Interviewer: The target is a PD-(D/E)XK endonuclease-like domain-containing protein from a Candidatus Woesearchaeota archaeon.

Target sequence: MVYRFSPSSLSLLKECERCFWLAFNKGIKRPEGIFSSLPMGVDMALKKHFDAYRGKGSVPPVLRGLSVRLFDNMEVLSVWRNNFKGVSWKDAEGNVLRGAVDDLLEKNGKLIILDYKTRGFPLKEDASSYYQDQLDIYSFLLVKNGYAVEDYAYLLYYYPSKAHENGDLDFTKELVKMNVDAGNAEKILSKALRVLKGEMPASSETCGWCAWLKVCTKNAAQLK

Starting minibinder: MRYVEKLLKFMQEGVKNKDSKGFIKALSKLYYYPKKNGEIPKSELAKLFKLIKEFEKFAGIPFD

In silico complex, binder last:
Amino acid sequence: MVYRFSPSSLSLLKECERCFWLAFNKGIKRPEGIFSSLPMGVDMALKKHFDAYRGKGSVPPVLRGLSVRLFDNMEVLSVWRNNFKGVSWKDAEGNVLRGAVDDLLEKNGKLIILDYKTRGFPLKEDASSYYQDQLDIYSFLLVKNGYAVEDYAYLLYYYPSKAHENGDLDFTKELVKMNVDAGNAEKILSKALRVLKGEMPASSETCGWCAWLKVCTKNAAQLK
Amino acid sequence: MRYVEKLLKFMQEGVKNKDSKGFIKALSKLYYYPKKNGEIPKSELAKLFKLIKEFEKFAGIPFD
């Protein structure tokens, strides 16, 4: 069987192996979380903001002092940003890994991943580690497509922080540097394939959906 | 028709028609129902639990 993976589908593997297995092998998807469209709209505005600076050959203030430039091949970037195209790689078995990147920087002939993290609230200091696998996968994909990639990436956190008397909102920008390791992407893919080729895994104790279903099935006989 | 009753009817049709995707879609909405609406009534819970057992049987997927 040939599988198609993305950073988001592989994040499910870490959250609950049973949900991951059911989604890929049975087409049975756990419920989507409650989410809003506001972060998506802000993310689109950030892309336009960065693209305006890219068109001028300069960098936004948040990147000042890093001695980087914005990756300026918009034909390539528009493809890599597209959720249906993205950056992709196929393994020897025909399995596909594909991800859409937000943005790229350049320094000394190497690409640097820049990923926007539009949020409603600031994250705790340790929350950046949640995105480690995503950044490692992007690095892997770019390397497999023949690009020189730095061993670090940036997360750009962007969240509302102040409302003015006239109703305007200020957003705080926070740039976090992360080491990246394309080798971790290979480990994630190997584990994903091992799980999918095996029997249905046990339910995860931390998965609310699986826990709820277990309670429902136990209580059926008790409520008769 | 009340919302919970409508979802249970969709689940019942899912079992009857062997429609796993339709069944799970309705079940997913019931998973989130208490967060906005308070508890599902006991009579409706009994129907829910019975339908989940019927789904496990026809789909061959235990929920433990």

Designer: All structures and binding changes here are computed predictions, not measurements.

Interviewer: Take Y32I+L45E+L48K+D64E. Binder Y32 touches target P31 and E32, L48 rests on target W212, and L45 and D64 only graze the surface. What does this do to predicted affinity?

Designer: Lowers it sharply, and no reliable pose emerges. Putting a charge against a tryptophan may cost hydrophobic packing, but any of the edits could be responsible.

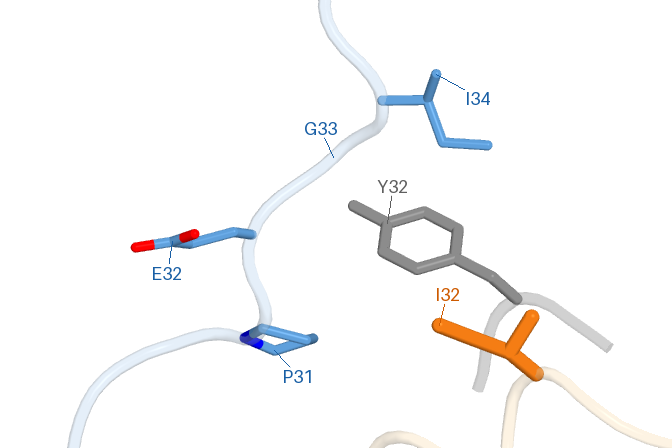
Y32I near target P31, E32, G33 and I34, with the old side chain gray, the new one orange and the target blue. These views use one predicted model apiece and draw its polar contacts as dashes; the description keeps to bonds found in a majority of the models.

Interviewer: Binder S28 sits against target P31, and I61 against target L22 and K26. Is the binder improved by S28Q+I61V?

Designer: It appears so in the model, and this becomes the working design. Q28 hydrogen-bonds to the target's backbone at K29 and R30 and reaches its W209, while V61 lies against target K26 and I28. Glutamine's longer reach plausibly helps, though neither edit is tested alone.

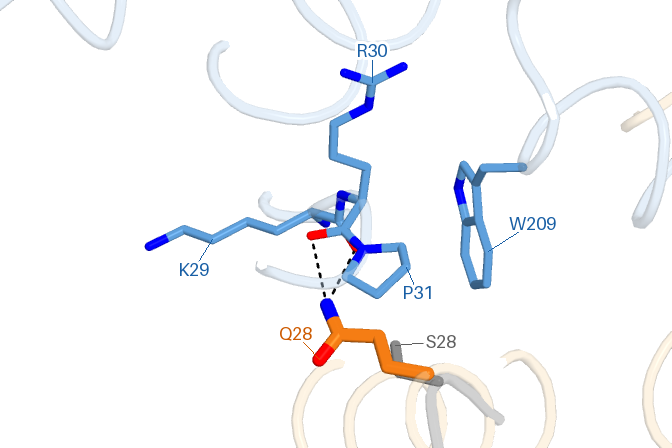
S28Q beside target K29, R30, P31 and W209.

Interviewer: Binder Y32 hydrogen-bonds to the backbone of target E32, while P34 has no steady partner. Is the predicted effect of Y32L+P34T positive, negative, or null?

Designer: Essentially null. L32 still touches target P31 but gives up the hydrogen bond, and T34 forms one with target W212. The loss and gain may offset each other.

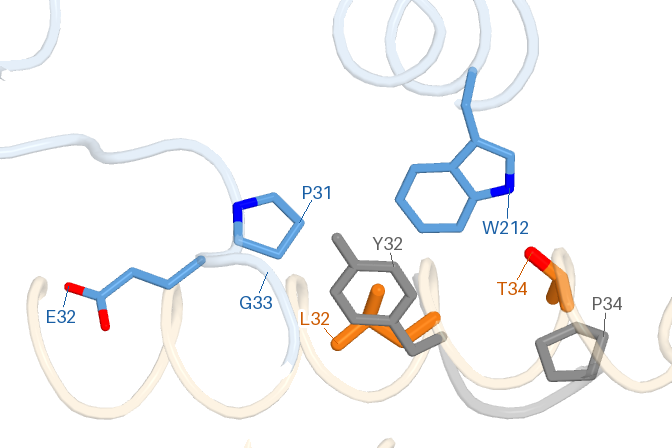
Y32L+P34T with target P31, E32, G33 and W212.

Interviewer: Binder L27 lies on target W209 and W212, F49 on C216, N219, A220 and L223, and F55 on I28. Which way does predicted binding move with L27I+Y32L+F49Y+F55N?

Designer: Steeply downward. I27 and Y49 keep their neighbours, and Y49 adds a hydrogen bond to target N219, but N55 leaves target I28 and L32 again lacks tyrosine's bond. Losing the phenylalanine's hydrophobic cover at 55 may contribute.

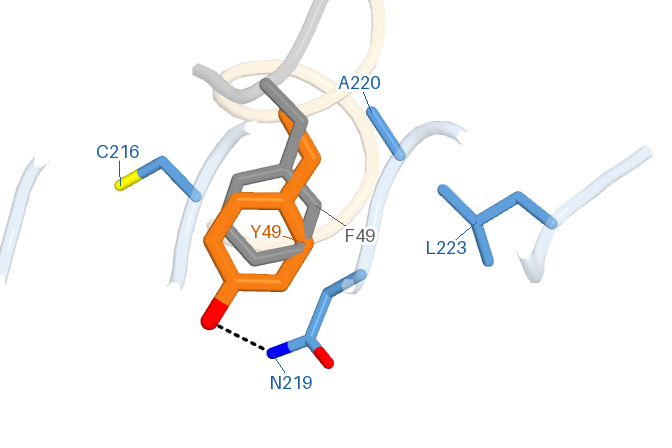
F49Y among target C216, N219, A220 and L223.

Interviewer: Next, L27R+A46K+F49W+E56D. Besides L27 and F49, this changes binder A46, which brushes target L223, and E56, hydrogen-bonded to target T217. Is it predicted to bind more strongly?

Designer: No, far more weakly, with no dependable pose. Arginine may suit the target's tryptophan patch poorly, or aspartate may fall short of its T217.

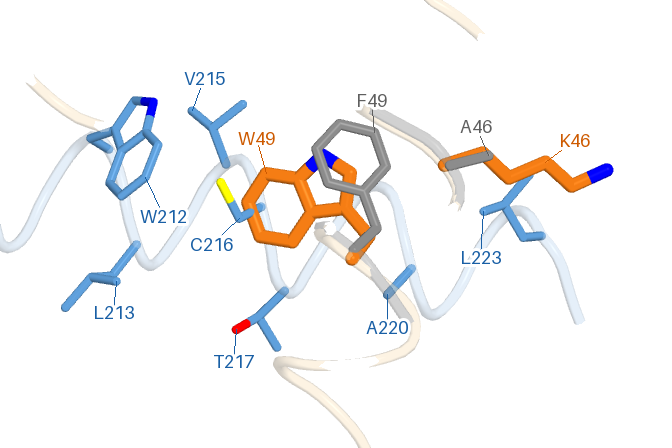
F49W+A46K laid onto the earlier pose, near target W212, C216, T217, A220 and L223.

Interviewer: Binder L45 has no steady contact, and D64's backbone bonds to target R18. Tell me what L45R+D64N does to predicted affinity.

Designer: Leaves it about unchanged. R45 hydrogen-bonds to the backbone of target L223, and N64 keeps the R18 bond, which needs no particular side chain. Binder Y31 loses its bond to target W209, perhaps cancelling the gain.

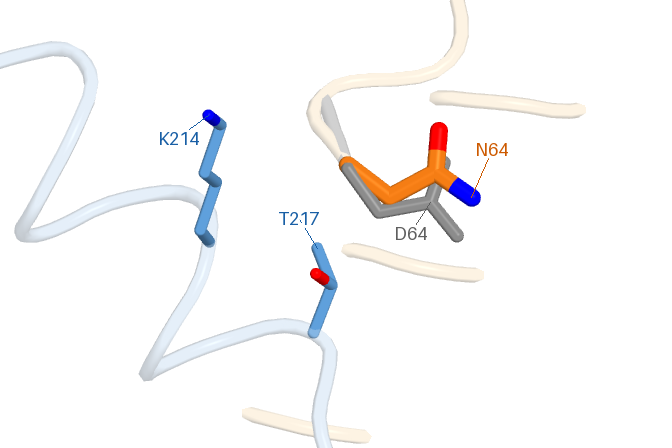
D64N near target K214 and T217.

Interviewer: Does L45R+I52L improve the working design? Binder I52 rests on target C216.

Designer: It appears not; predicted binding holds steady. L52 spans target C216 and T217, and R45 again reaches the target's backbone. Binder F49 trades target C216 and L223 for T217 and K218, so the packing seems rearranged with little net gain.

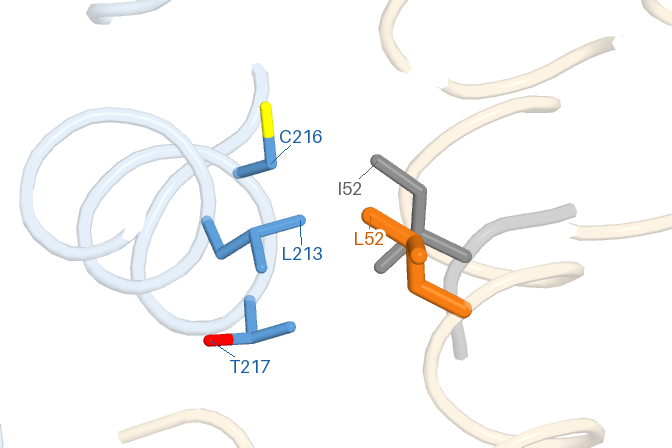
I52L beside target L213, C216 and T217.

Interviewer: Binder I24 touches target I28, L30 grazes W212, E56 bonds to T217 and F63 lies on L213. Is the predicted effect of I24V+L30K+E56Q+F63R positive, negative, or null?

Designer: Strongly negative, and the model cannot place the binder reliably. Charged residues now replace hydrophobic ones near target W212 and L213, a plausible cause that isn't isolated.

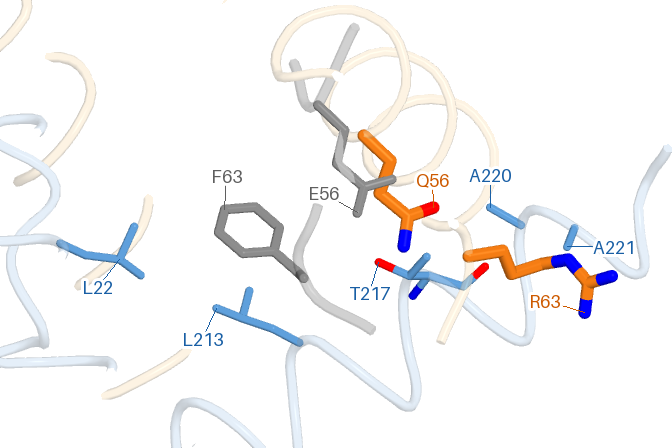
F63R+E56Q laid onto the earlier pose, near target L22, L213, T217, A220 and A221.

Interviewer: What about L30F+Y32F+L48W+P62R? Binder L30 and L48 flank target W212, Y32 bonds to the backbone of E32, and P62 touches M200. Where does predicted binding go?

Designer: Downward. F30 and W48 both meet target W212, but F32 has no hydroxyl for hydrogen bonding and R62 only skims target M200. The larger rings may crowd the site, since binder Y31 also loses its bond to target W209.

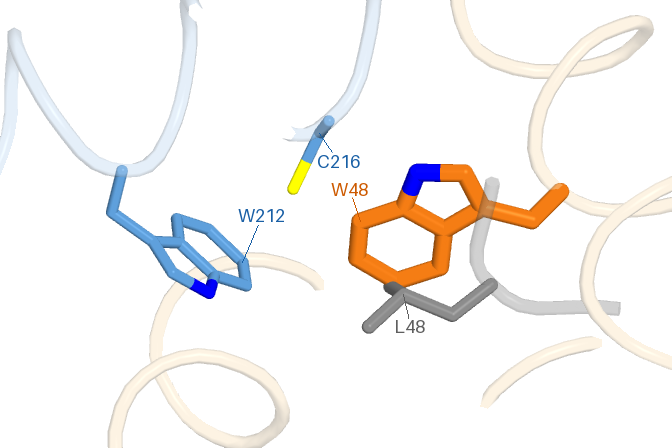
L48W against target W212 and C216.

Interviewer: Binder Y32 and E56 bond to target E32 and T217, while the backbones of F63 and D64 hold target R18. Is Y32R+E56Y+F63W+D64W predicted to bind more strongly?

Designer: No, much more weakly. R32 and Y56 preserve their hydrogen bonds, but W63 leaves target L213, W64 finds no stable partner, and neither holds target R18. The tail may not accommodate such bulk.

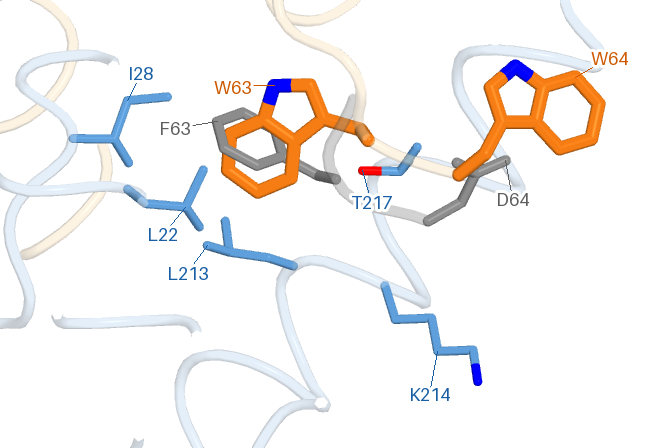
F63W+D64W near target L22, I28, L213, K214 and T217.

Interviewer: Tell me what L48V+P62K does to predicted affinity, given that binder L48 sits on target W212 and P62 on target M200.

Designer: Leaves it much the same. Both contacts fade, but binder L30 settles onto target W212, possibly covering for the shorter valine. The working design stays as it is.

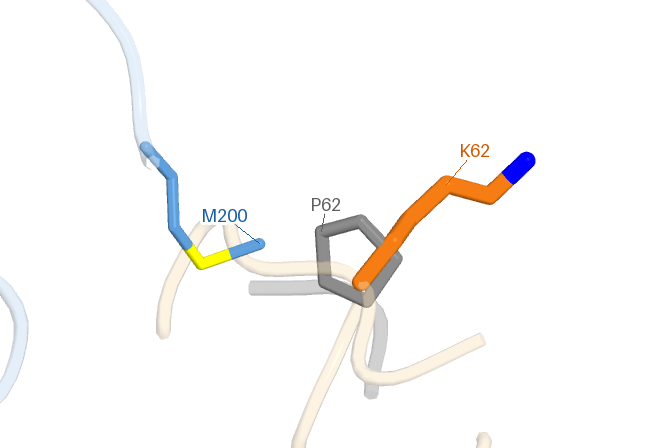
P62K near target M200.

Interviewer: Binder P34 and L45 lack steady partners, I52 touches target C216, and P62 touches M200. Is the binder improved by P34T+L45R+I52L+P62K?

Designer: By the prediction it is, and all four edits enter the working design. T34 hydrogen-bonds to target W212, R45 rests on L223, and L52 covers C216 and T217, while K62 scarcely engages. Each appeared earlier in a neutral candidate, so the benefit may depend on the combination.

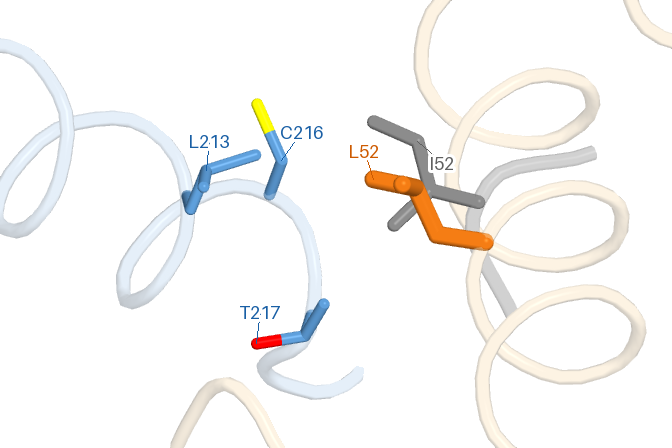
I52L with target L213, C216 and T217.

Interviewer: Now L27Y+Y31F+Y32M+F49I. Binder L27 and Y31 lie on target W209 and W212, with Y31 also bonding to W209's backbone. Y32 bonds to target E32, and F49 spans T217 to A220. Positive, negative, or null?

Designer: The prediction is heavily negative, without a trustworthy pose. The hydroxyls at 31 and 32 vanish while 27 grows, so lost bonds or crowding could be responsible.

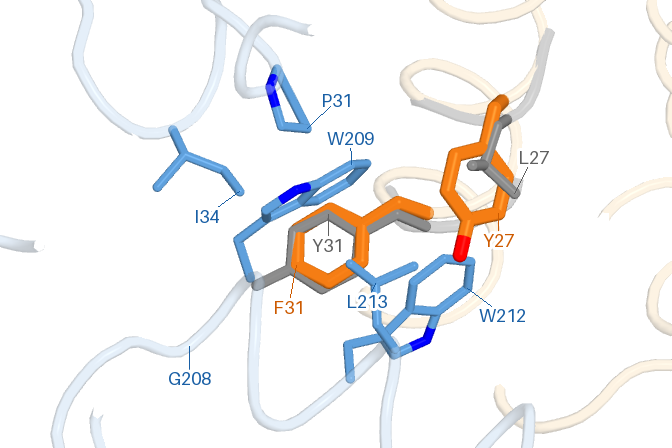
Y31F+L27Y near target P31, I34, G208, W209, W212 and L213.

Interviewer: Which direction does predicted binding move with Y31N+D64Q? Binder Y31 also touches target P31 and G208, and D64 now only brushes the target.

Designer: It stays roughly flat. N31 still meets both target tryptophans but loses the backbone bond, while Q64 hydrogen-bonds to target R18, K214 and T217. The tail may be compensating, so Y31 isn't necessarily dispensable.

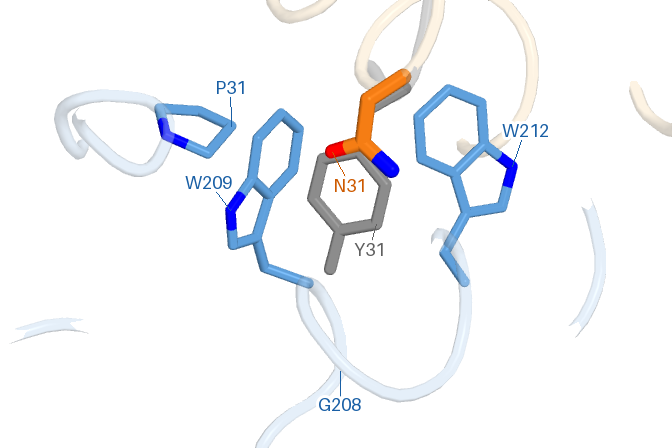
Y31N beside target P31, G208, W209 and W212.

Interviewer: Binder S20 grazes target I28, and Y31 sits against the tryptophans. Is S20N+Y31R predicted to bind more strongly?

Designer: No, far more weakly. N20 bonds to the backbone of target K26 and R31 still touches the tryptophans, but binder T34 and L48 let go of target W212, and Q28 of W209. A long, charged residue may unsettle that cluster, though N20 could share the blame.

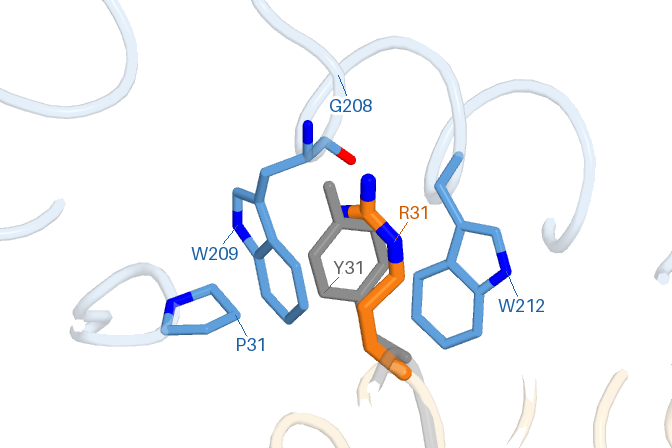
Y31R beside target P31, G208, W209 and W212.

Interviewer: Binder Y32 and T34 bond to target E32 and W212, R45 touches L223, and F49 covers T217 to A220. What does Y32R+T34H+R45Q+F49A do to predicted affinity?

Designer: Leaves it about level. R32 largely disengages, H34 lies against target W212, Q45 bonds to N219, and A49 still touches N219 and A220. These positions seem forgiving, at least in this combination.

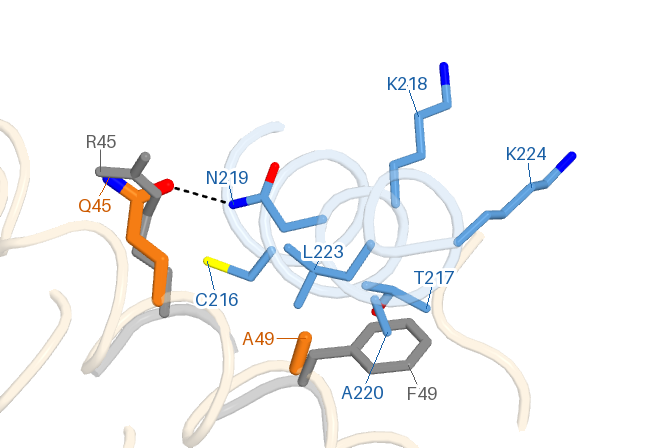
F49A+R45Q near target C216 through A220, L223 and K224.

Interviewer: Binder S20 brushes target I28, and L27 nestles against W209, W212 and L213. Does S20F+L27E improve the binder?

Designer: It appears not; predicted binding worsens greatly. F20 gains contact with target K26 through I28, and E27 keeps its neighbours and bonds to target W209. Burying a carboxylate among hydrophobic residues probably costs more than that bond returns, although F20's effect isn't separated.

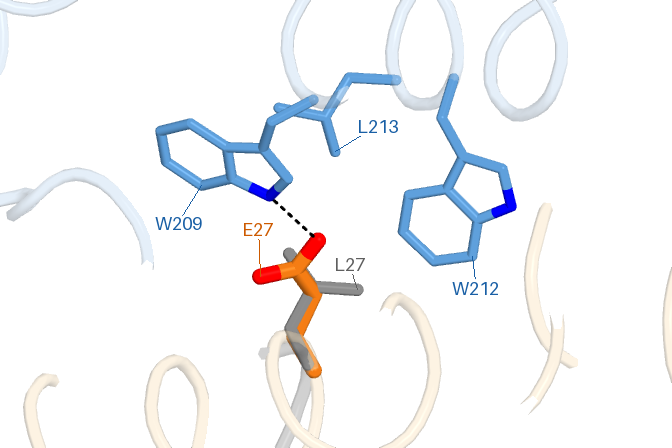
L27E against target W209, W212 and L213.

Interviewer: Which design comes out best overall?

Designer: The one carrying S28Q+P34T+L45R+I52L+I61V+P62K, predicted to bind better than the start, with a confidently modelled interface.

Final sequence: MRYVEKLLKFMQEGVKNKDSKGFIKALQKLYYYTKKNGEIPKSERAKLFKLLKEFEKFAGVKFD

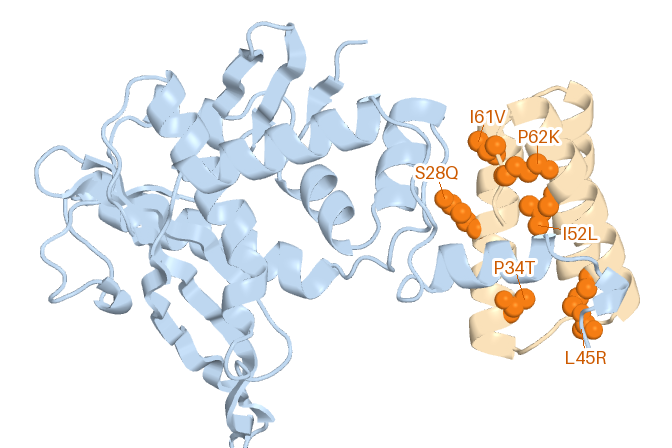
The final complex, with the target pale blue, the binder pale orange and the changed side chains as orange spheres.

Interviewer: What does this target want from a binder?

Designer: The predictions favor hydrophobic cover over target W209, W212 and L213, supplied by binder L27, L30, Y31, L48 and F63. Around it they favor polar groups that hydrogen-bond: Q28 to the backbone of target K29 and R30, Y31 to that of W209, and T34 to the W212 residue itself. Binder L52 covers target C216 and T217, while I24, F55 and V61 gather around target I28. Binder positions 32, 45, 49, 62 and 64 tolerate some substitutions.

They argue against charge at binder 27, 30, 31 or 48, and against extra bulk at 63 and 64. Every candidate that changes S20, L27, E56 or F63 fares far worse in the model, though always alongside other edits, so those residues are safest kept.